Stepwise mutation of a nanobody against NirD

The target was NirD, the small subunit of a bacterial nitrite reductase.

Target sequence: MPQFVAVCAVDEIPEGQGRVFQAAGREIALFRVGGQFYALDNICPHRGGPLGEGIVWGTEVTCPWHAWSFDLRTGAYTFDPELAVEKFEVRVEDGQVQVAV

Starting nanobody, numbered sequentially along the chain: EVQLVESGGGLVQPGGSLRLSCAASGFDFLLFRFGWFRQAPGQEREFVALIDAETGRTDYEDSAKGRFTISRDNAKNTVYLQMNSLKPEDTGVYFCAARISYRDGDEPKIYWGQGTQVTVSS

Computed backbone of the complex, before any changes:
Amino acid sequence: MPQFVAVCAVDEIPEGQGRVFQAAGREIALFRVGGQFYALDNICPHRGGPLGEGIVWGTEVTCPWHAWSFDLRTGAYTFDPELAVEKFEVRVEDGQVQVAV
Amino acid sequence: EVQLVESGGGLVQPGGSLRLSCAASGFDFLLFRFGWFRQAPGQEREFVALIDAETGRTDYEDSAKGRFTISRDNAKNTVYLQMNSLKPEDTGVYFCAARISYRDGDEPKIYWGQGTQVTVSS
Repeated sequence: MPQFVAVCAVDEIPEGQGRVFQAAGREIALFRVGGQFYALDNICPHRGGPLGEGIVWGTEVTCPWHAWSFDLRTGAYTFDPELAVEKFEVRVEDGQVQVAV
Repeated sequence: EVQLVESGGGLVQPGGSLRLSCAASGFDFLLFRFGWFRQAPGQEREFVALIDAETGRTDYEDSAKGRFTISRDNAKNTVYLQMNSLKPEDTGVYFCAARISYRDGDEPKIYWGQGTQVTVSS
């Protein structure tokens, strides 16, 4: 069963931005949009680019290497929803952002 | 060559309004999603609003909802941002960006304008 692992303090992620963290041996892209947090696998399925360093457009992130974009809520690639990055459940507890990995 | 040219920035008092324009050239306007981003000194560039040129679909960051309106004029290849009820925290350089809305070959790209300064100060 996945377990929630504390990843960072809430204020480590500015609104509208993403950051890259390690959690349980996984590289996690964590985003803050509209006061909500979203967690995706950091590794873009195209060629491994770091999604957590990408540009956020509304509820999508664009990979910085080749501009592939993924829905933050589902992990789906914008032009082929069958191609997706893994999405992780997120919660905030005691001022910490926790990700279920 | 793809070009995005912003205009319409300036100095305005809190509560005031400004209308930004982004003139696009060098590509088929309807194939792109356009966005406005802003950057305050010492901060990262943040998303403000987007519009898909063909469908007219829009989205906004939370603090812009109800105050800002993004629109486009497809005949003029221009995207606008109407900013009302401006606040000091809206201060920054506003950039127009364009990203392709459809799959096109191997390397989609984000195009950026040079930015236009918006200053909200009493």

All structures and effects on binding were predicted by computer, and none was measured.

Design 1. The starting nanobody, the first working design, received D59N/D106N. Its Asp59 in CDR2 grazed target Gly58 and Thr59, while Asp106 in CDR3 had no lasting contact. The variant scored far below the start and could not be placed reliably on NirD. Two negative charges were gone, but such sparse contacts did not explain the drop.

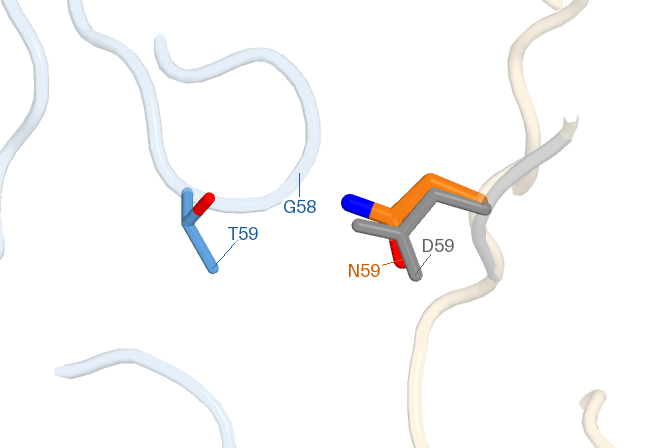
D59N is overlaid on the earlier pose near target Gly58 and Thr59, with the old side chain gray, the new one orange and target residues blue. Each close-up shows one of several predicted models, with close polar atoms joined by dashes; some don't hold up in repeat predictions, and the text doesn't count them.

Design 2. S101W/Y102P replaced two CDR3 residues that lightly touched target Phe79. The calculation strongly disfavored the pair and found no dependable pose. A bulky indole beside a rigid proline may have distorted the loop.

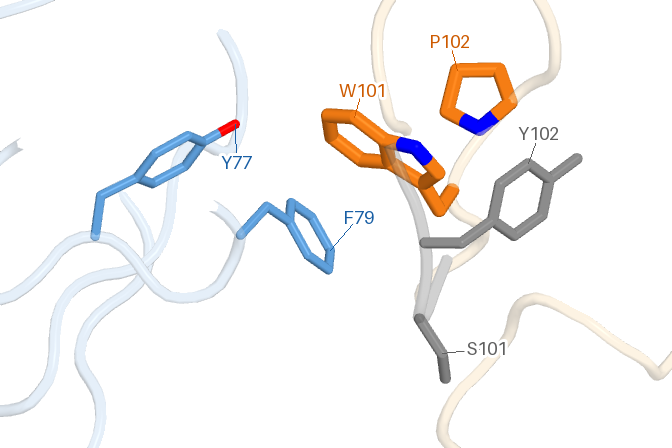
S101W/Y102P is overlaid on the earlier pose beside target Tyr77 and Phe79.

Design 3. F34W/D59I changed Phe34 in CDR1, which brushed target Trp57, and Asp59, near target Gly58 and Thr59. The modelled interaction became much weaker, and its geometry was uncertain. Both designs lacking binder Asp59 had fared poorly, although neither isolated its role.

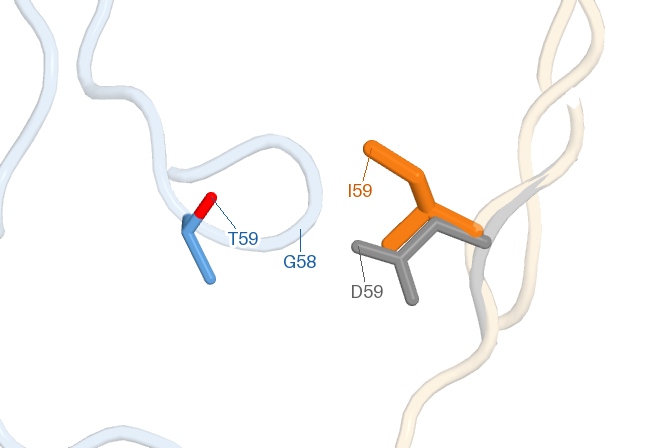
D59I is superimposed on the earlier pose near target Gly58 and Thr59.

Design 4. L50Y/S101F put aromatic rings at Leu50 in CDR2, which rested against target Trp57, and Ser101, at the edge of target Phe79. The pair was predicted to diminish binding. No reliable pose emerged, but tyrosine may have been too large for the space beside Trp57.

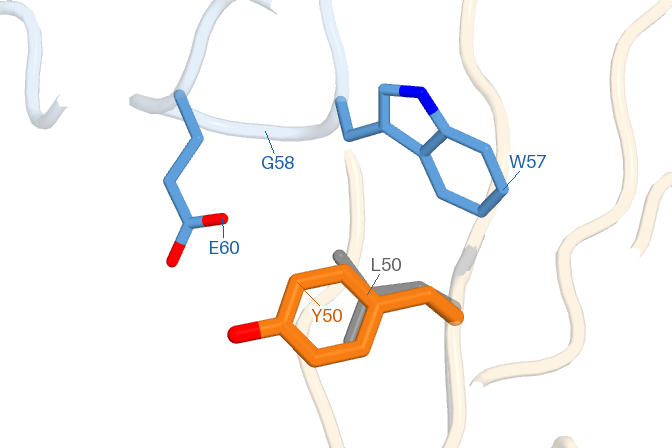
L50Y is shown with target Trp57, Gly58 and Glu60.

Design 5. A53P/P108V altered Ala53 in CDR2, which had no steady partner, and Pro108 in CDR3, which lay against target Ala67. It scored about level with the working design and was not kept. Val108 retained that contact and added a backbone hydrogen bond with target His66. Valine has the amide hydrogen that proline lacks, yet the new bond brought no evident gain in this pairing.

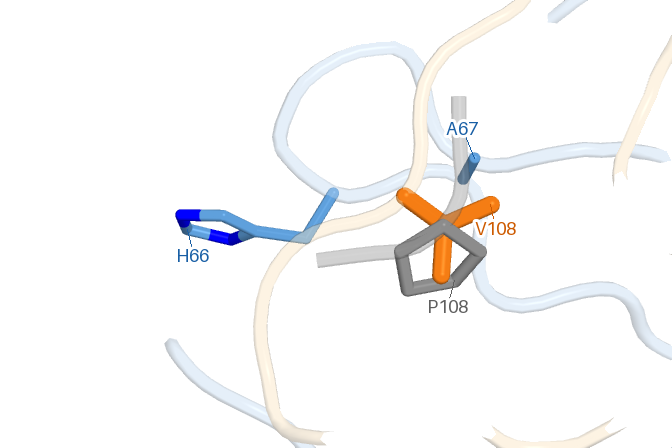
P108V is shown with target His66 and Ala67.

Design 6. D106S/E107D changed the unengaged Asp106 and its neighbor Glu107, which leaned on target His66. Predicted binding was essentially unchanged, and the working design stayed. Ser106 found no steady partner, and the shorter Asp107 only skimmed target His46 and His66, suggesting that close packing at 107 mattered little here.

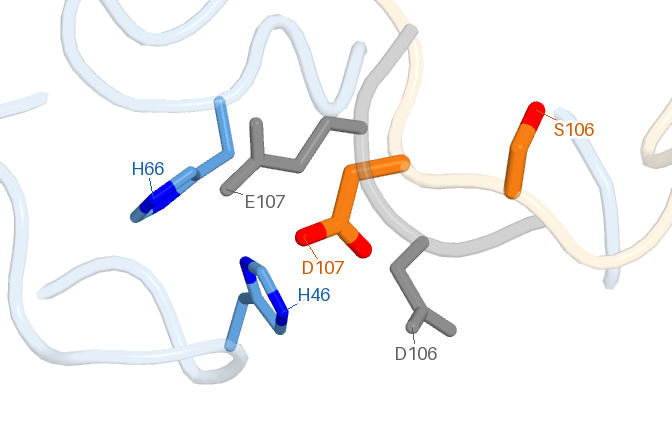
D106S/E107D appears beside target His46 and His66.

Design 7. A97M/I110V modified two CDR3 residues in contact with target Trp57; Ile110 also met target Thr62. The variant scored far below the working design, with no trustworthy pose. Methionine may have crowded the tryptophan, or the smaller valine may have left a gap.

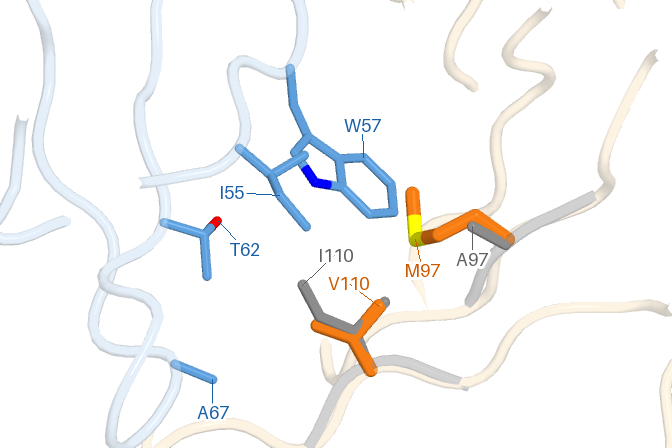
A97M/I110V is overlaid on the earlier pose with target Ile55, Trp57, Thr62 and Ala67.

Design 8. F32Y/P108L changed Phe32 in CDR1, which made no regular target contact, and Pro108, next to target Ala67. The pair was predicted to boost binding greatly, and this became the working design. Tyr32 remained unengaged. Leu108 formed a backbone hydrogen bond with target His66 and reached target Phe79, while binder Asp106 gained packing and a backbone hydrogen bond with target Trp68. Valine had made the His66 bond without evident benefit, so leucine's longer reach was a plausible cause, though Tyr32 could also have contributed.

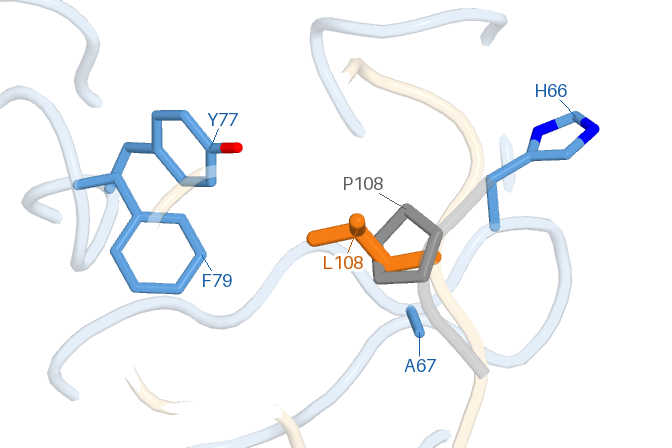
P108L is shown with target His66, Ala67, Tyr77 and Phe79.

Design 9. R99Q/L108Y replaced that leucine, with its His66 and Phe79 contacts, and Arg99 in CDR3. On the target, the arginine touched Trp57, formed a salt bridge with Glu60 and hydrogen-bonded to Ser69. The modelled interaction got stronger, and both mutations joined F32Y in the working design. Gln99 gave up the salt bridge, kept the other contacts and bonded to the backbone of target Ala67. Tyr108 preserved leucine's contacts and added target Trp68, and binder Asp106 gained a hydrogen bond to target His46. A ring probably suited this aromatic patch, and a shorter amide the nearby backbone, but their shares could not be separated.

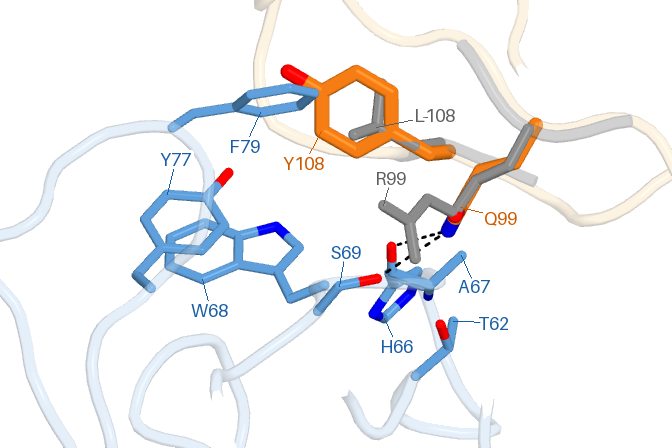
R99Q/L108Y is shown with target His66, Ala67, Trp68, Ser69 and Phe79.

Design 10. G35D/L50E introduced acids at Gly35 in CDR1, which grazed target Trp57, and Leu50, which pressed against it. The calculation heavily disfavored the variant and left its placement unresolved. Burying carboxylates beside the indole would probably have stripped them of water without supplying a partner.

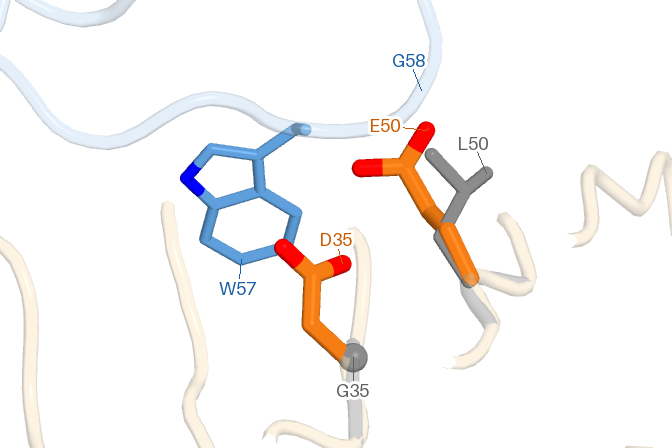
G35D/L50E is superimposed on the earlier pose near target Trp57 and Gly58.

Design 11. F34Y/Y102H exchanged rings at two binder positions in marginal contact with target Trp57 and Phe79, respectively. Predicted binding fell sharply. Both light contacts persisted and Tyr108 gained target Ala67, but Asp106 lost its packing against target His46 and Trp68 and its backbone bond to His46. The mutations may have acted indirectly, through the shape of CDR3.

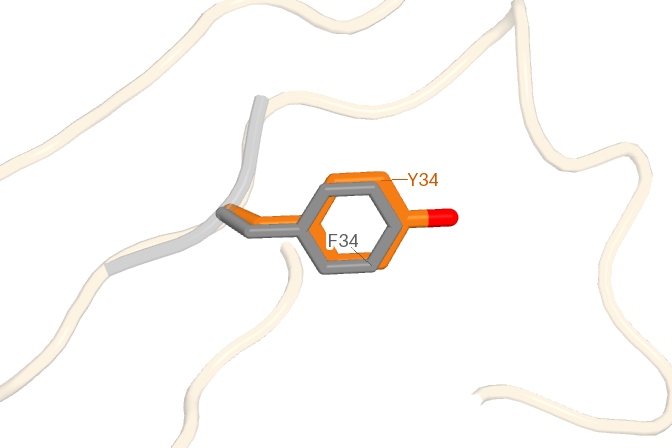
F34Y is shown with no target residue close enough to be drawn.

Design 12. Q99H/Y108P replaced Gln99, which engaged target Trp57, Ala67 and Ser69, and Tyr108, which engaged target His66, Trp68 and Phe79. It scored far below the working design and yielded no credible pose. Proline could supply neither a backbone hydrogen bond donor nor an aromatic ring, and histidine may have missed glutamine's partners.

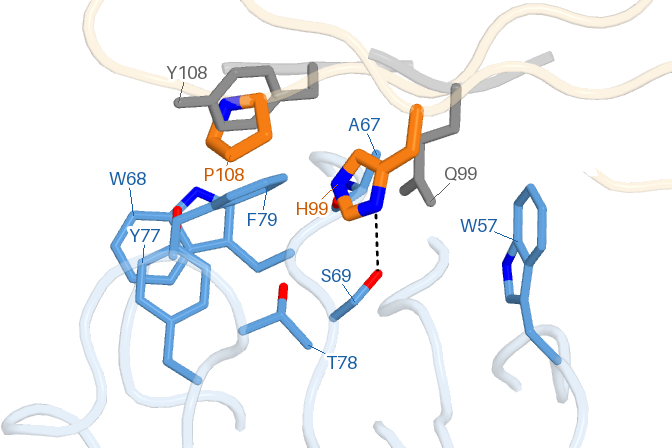
Q99H/Y108P appears with target Trp57, Ala67, Trp68, Ser69 and Phe79.

Design 13. Q99V/Y108V substituted valine for the same two residues, with those same contacts. The modelled interaction got far weaker, and the nanobody shifted. Val99 kept only target Trp57, while Val108 met target Pro64 and Ala67 and bonded to the backbone of target Trp65. New contacts formed elsewhere, but framework Phe37 lost target Ile55, and Glu44 lost target Gln17 and Arg19. The glutamine's hydrogen bonds and the tyrosine's ring may have held the binder in register.

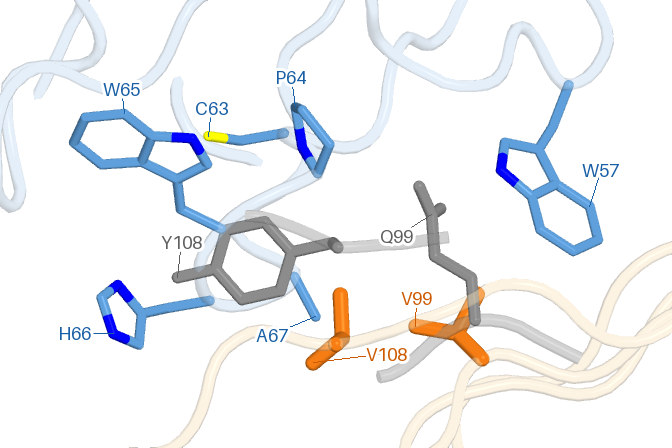
Q99V/Y108V is shown near target Trp57, Pro64, Trp65 and Ala67, with the old binder laid onto the new pose.

Design 14. R103W/I110M changed Arg103 in CDR3, lying against target Phe79, and Ile110, nestled among target Ile55, Trp57 and Thr62. The pair was predicted to diminish binding greatly. Both new residues kept those partners, and Gln99 and Tyr108 gained contacts, but Asp106 lost its backbone bonds to target His46 and Trp68 and its packing against the latter. The reshaped side chains may have displaced the loop between them.

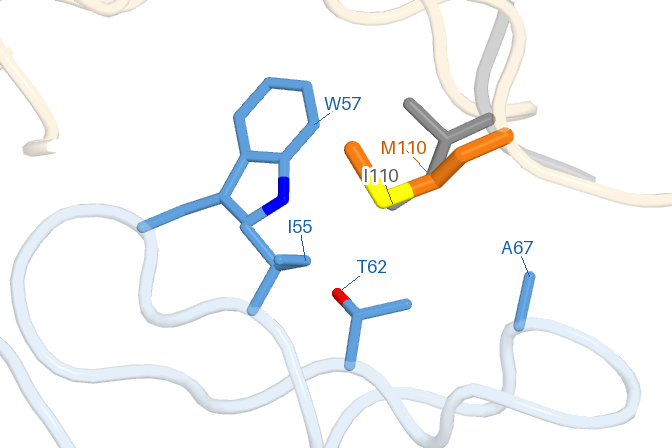
I110M is shown with target Ile55, Trp57, Thr62 and Ala67.

Design 15. G35P/I100F altered Gly35, just touching target Trp57, and Ile100 in CDR3, just touching target Phe79. The calculation strongly disfavored it and gave no settled pose. As in design 10, there may have been little room for a side chain at 35, and proline could also have strained the backbone.

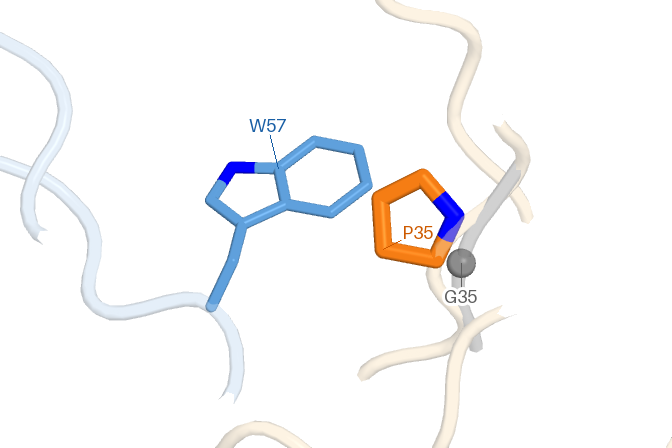
G35P is overlaid on the earlier pose beside target Trp57.

Design 16. R33Y/Q99M replaced two neighbors of target Trp57: Arg33 in CDR1, salt-bridged to target Glu60, and Gln99, hydrogen-bonded to target Ala67 and Ser69. The variant scored far lower and could not be positioned with confidence. Tyrosine lacks the positive charge and methionine the amide, so lost polar pairing was a likely cause.

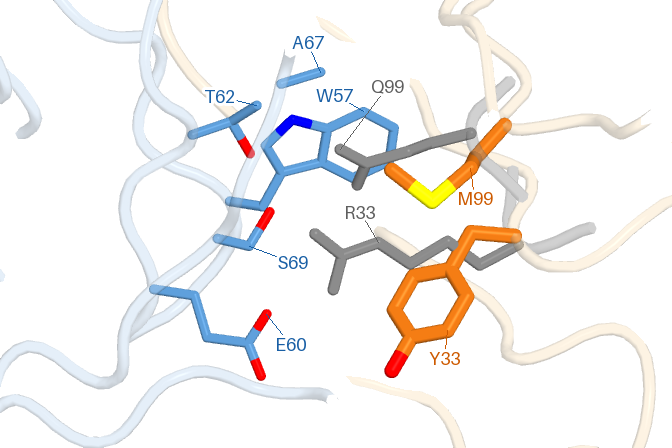
R33Y/Q99M is superimposed on the earlier pose with target Trp57, Glu60, Ala67 and Ser69.

Design 17. S101W/Y108I changed Ser101, which brushed target Phe79, and Tyr108, which met target His66, Trp68 and Phe79. The modelled interaction weakened greatly. Trp101 found no steady partner, and Ile108 contacted only target Ala67. Although binder Arg57 gained a salt bridge to target Glu60, Arg103 left target Phe79 and Asp106 lost its bonds to target His46. Like valine, isoleucine branches near the backbone and may have reached the aromatic patch poorly, but Trp101 could equally have disturbed the loop.

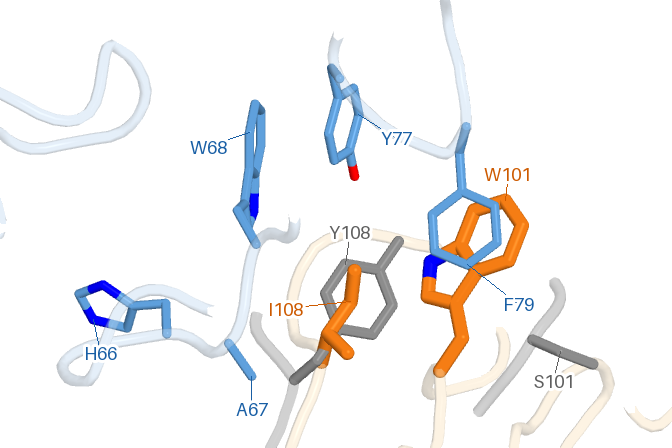
S101W/Y108I appears with target His66, Ala67, Trp68 and Phe79.

Design 18. R33L/A98M replaced Arg33, the partner of target Trp57 and Glu60, and Ala98 in CDR3, which grazed Trp57. It scored far below the working design. Leu33 kept Trp57 without the salt bridge, and Met98 had no stable contact. Salt bridges formed elsewhere and Tyr32 reached target Phe79, but binder Gln99, Arg103 and Asp106 lost contacts with target Trp57, Phe79 and His46, respectively. The lost charge or the added bulk may have rearranged the loops.

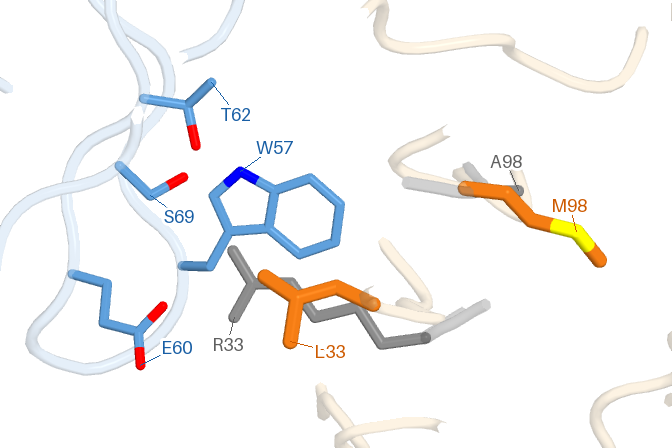
R33L/A98M is shown with target Trp57, Glu60, Thr62 and Ser69.

Design 9 was the best overall. It carried F32Y/R99Q/P108Y relative to the starting nanobody, scored far above it and had a confidently predicted interface.

Final sequence: EVQLVESGGGLVQPGGSLRLSCAASGFDFLLYRFGWFRQAPGQEREFVALIDAETGRTDYEDSAKGRFTISRDNAKNTVYLQMNSLKPEDTGVYFCAAQISYRDGDEYKIYWGQGTQVTVSS

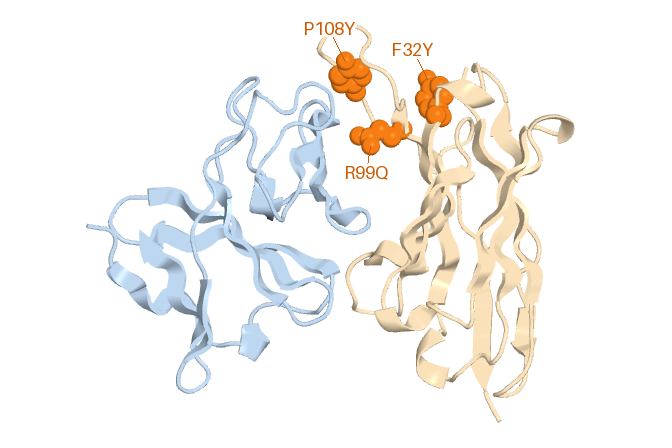
The final complex is shown with NirD pale blue, the nanobody pale orange and the side chains that differ from the start as orange spheres.

The predictions favored a binder that enclosed target Trp57 with closely fitted nonpolar residues: framework Phe37 and Phe47, plus Leu50, Ala97 and Ile110. Around these, polar groups needed matching partners. Binder Arg33 paired with target Glu60, Glu44 with target Arg19, and the Gln99 amide with target Ala67 and Ser69, while Arg45 made a backbone hydrogen bond to target Gln17. At binder position 108, the favored designs combined a backbone bond to target His66 with a side chain that reached target Phe79, and tyrosine also reached target Trp68. The best design held Asp106 against target His46 and Trp68.

The calculation disfavored designs that added bulk or acid around target Trp57, replaced binder Arg33 or Asp59, or put a nonpolar residue at 99. It also disfavored those altering positions 34, 35 and 100 to 103, even though most of these touched the target only lightly. Because every mutation was made in a pair, these preferences for individual positions remained inferences.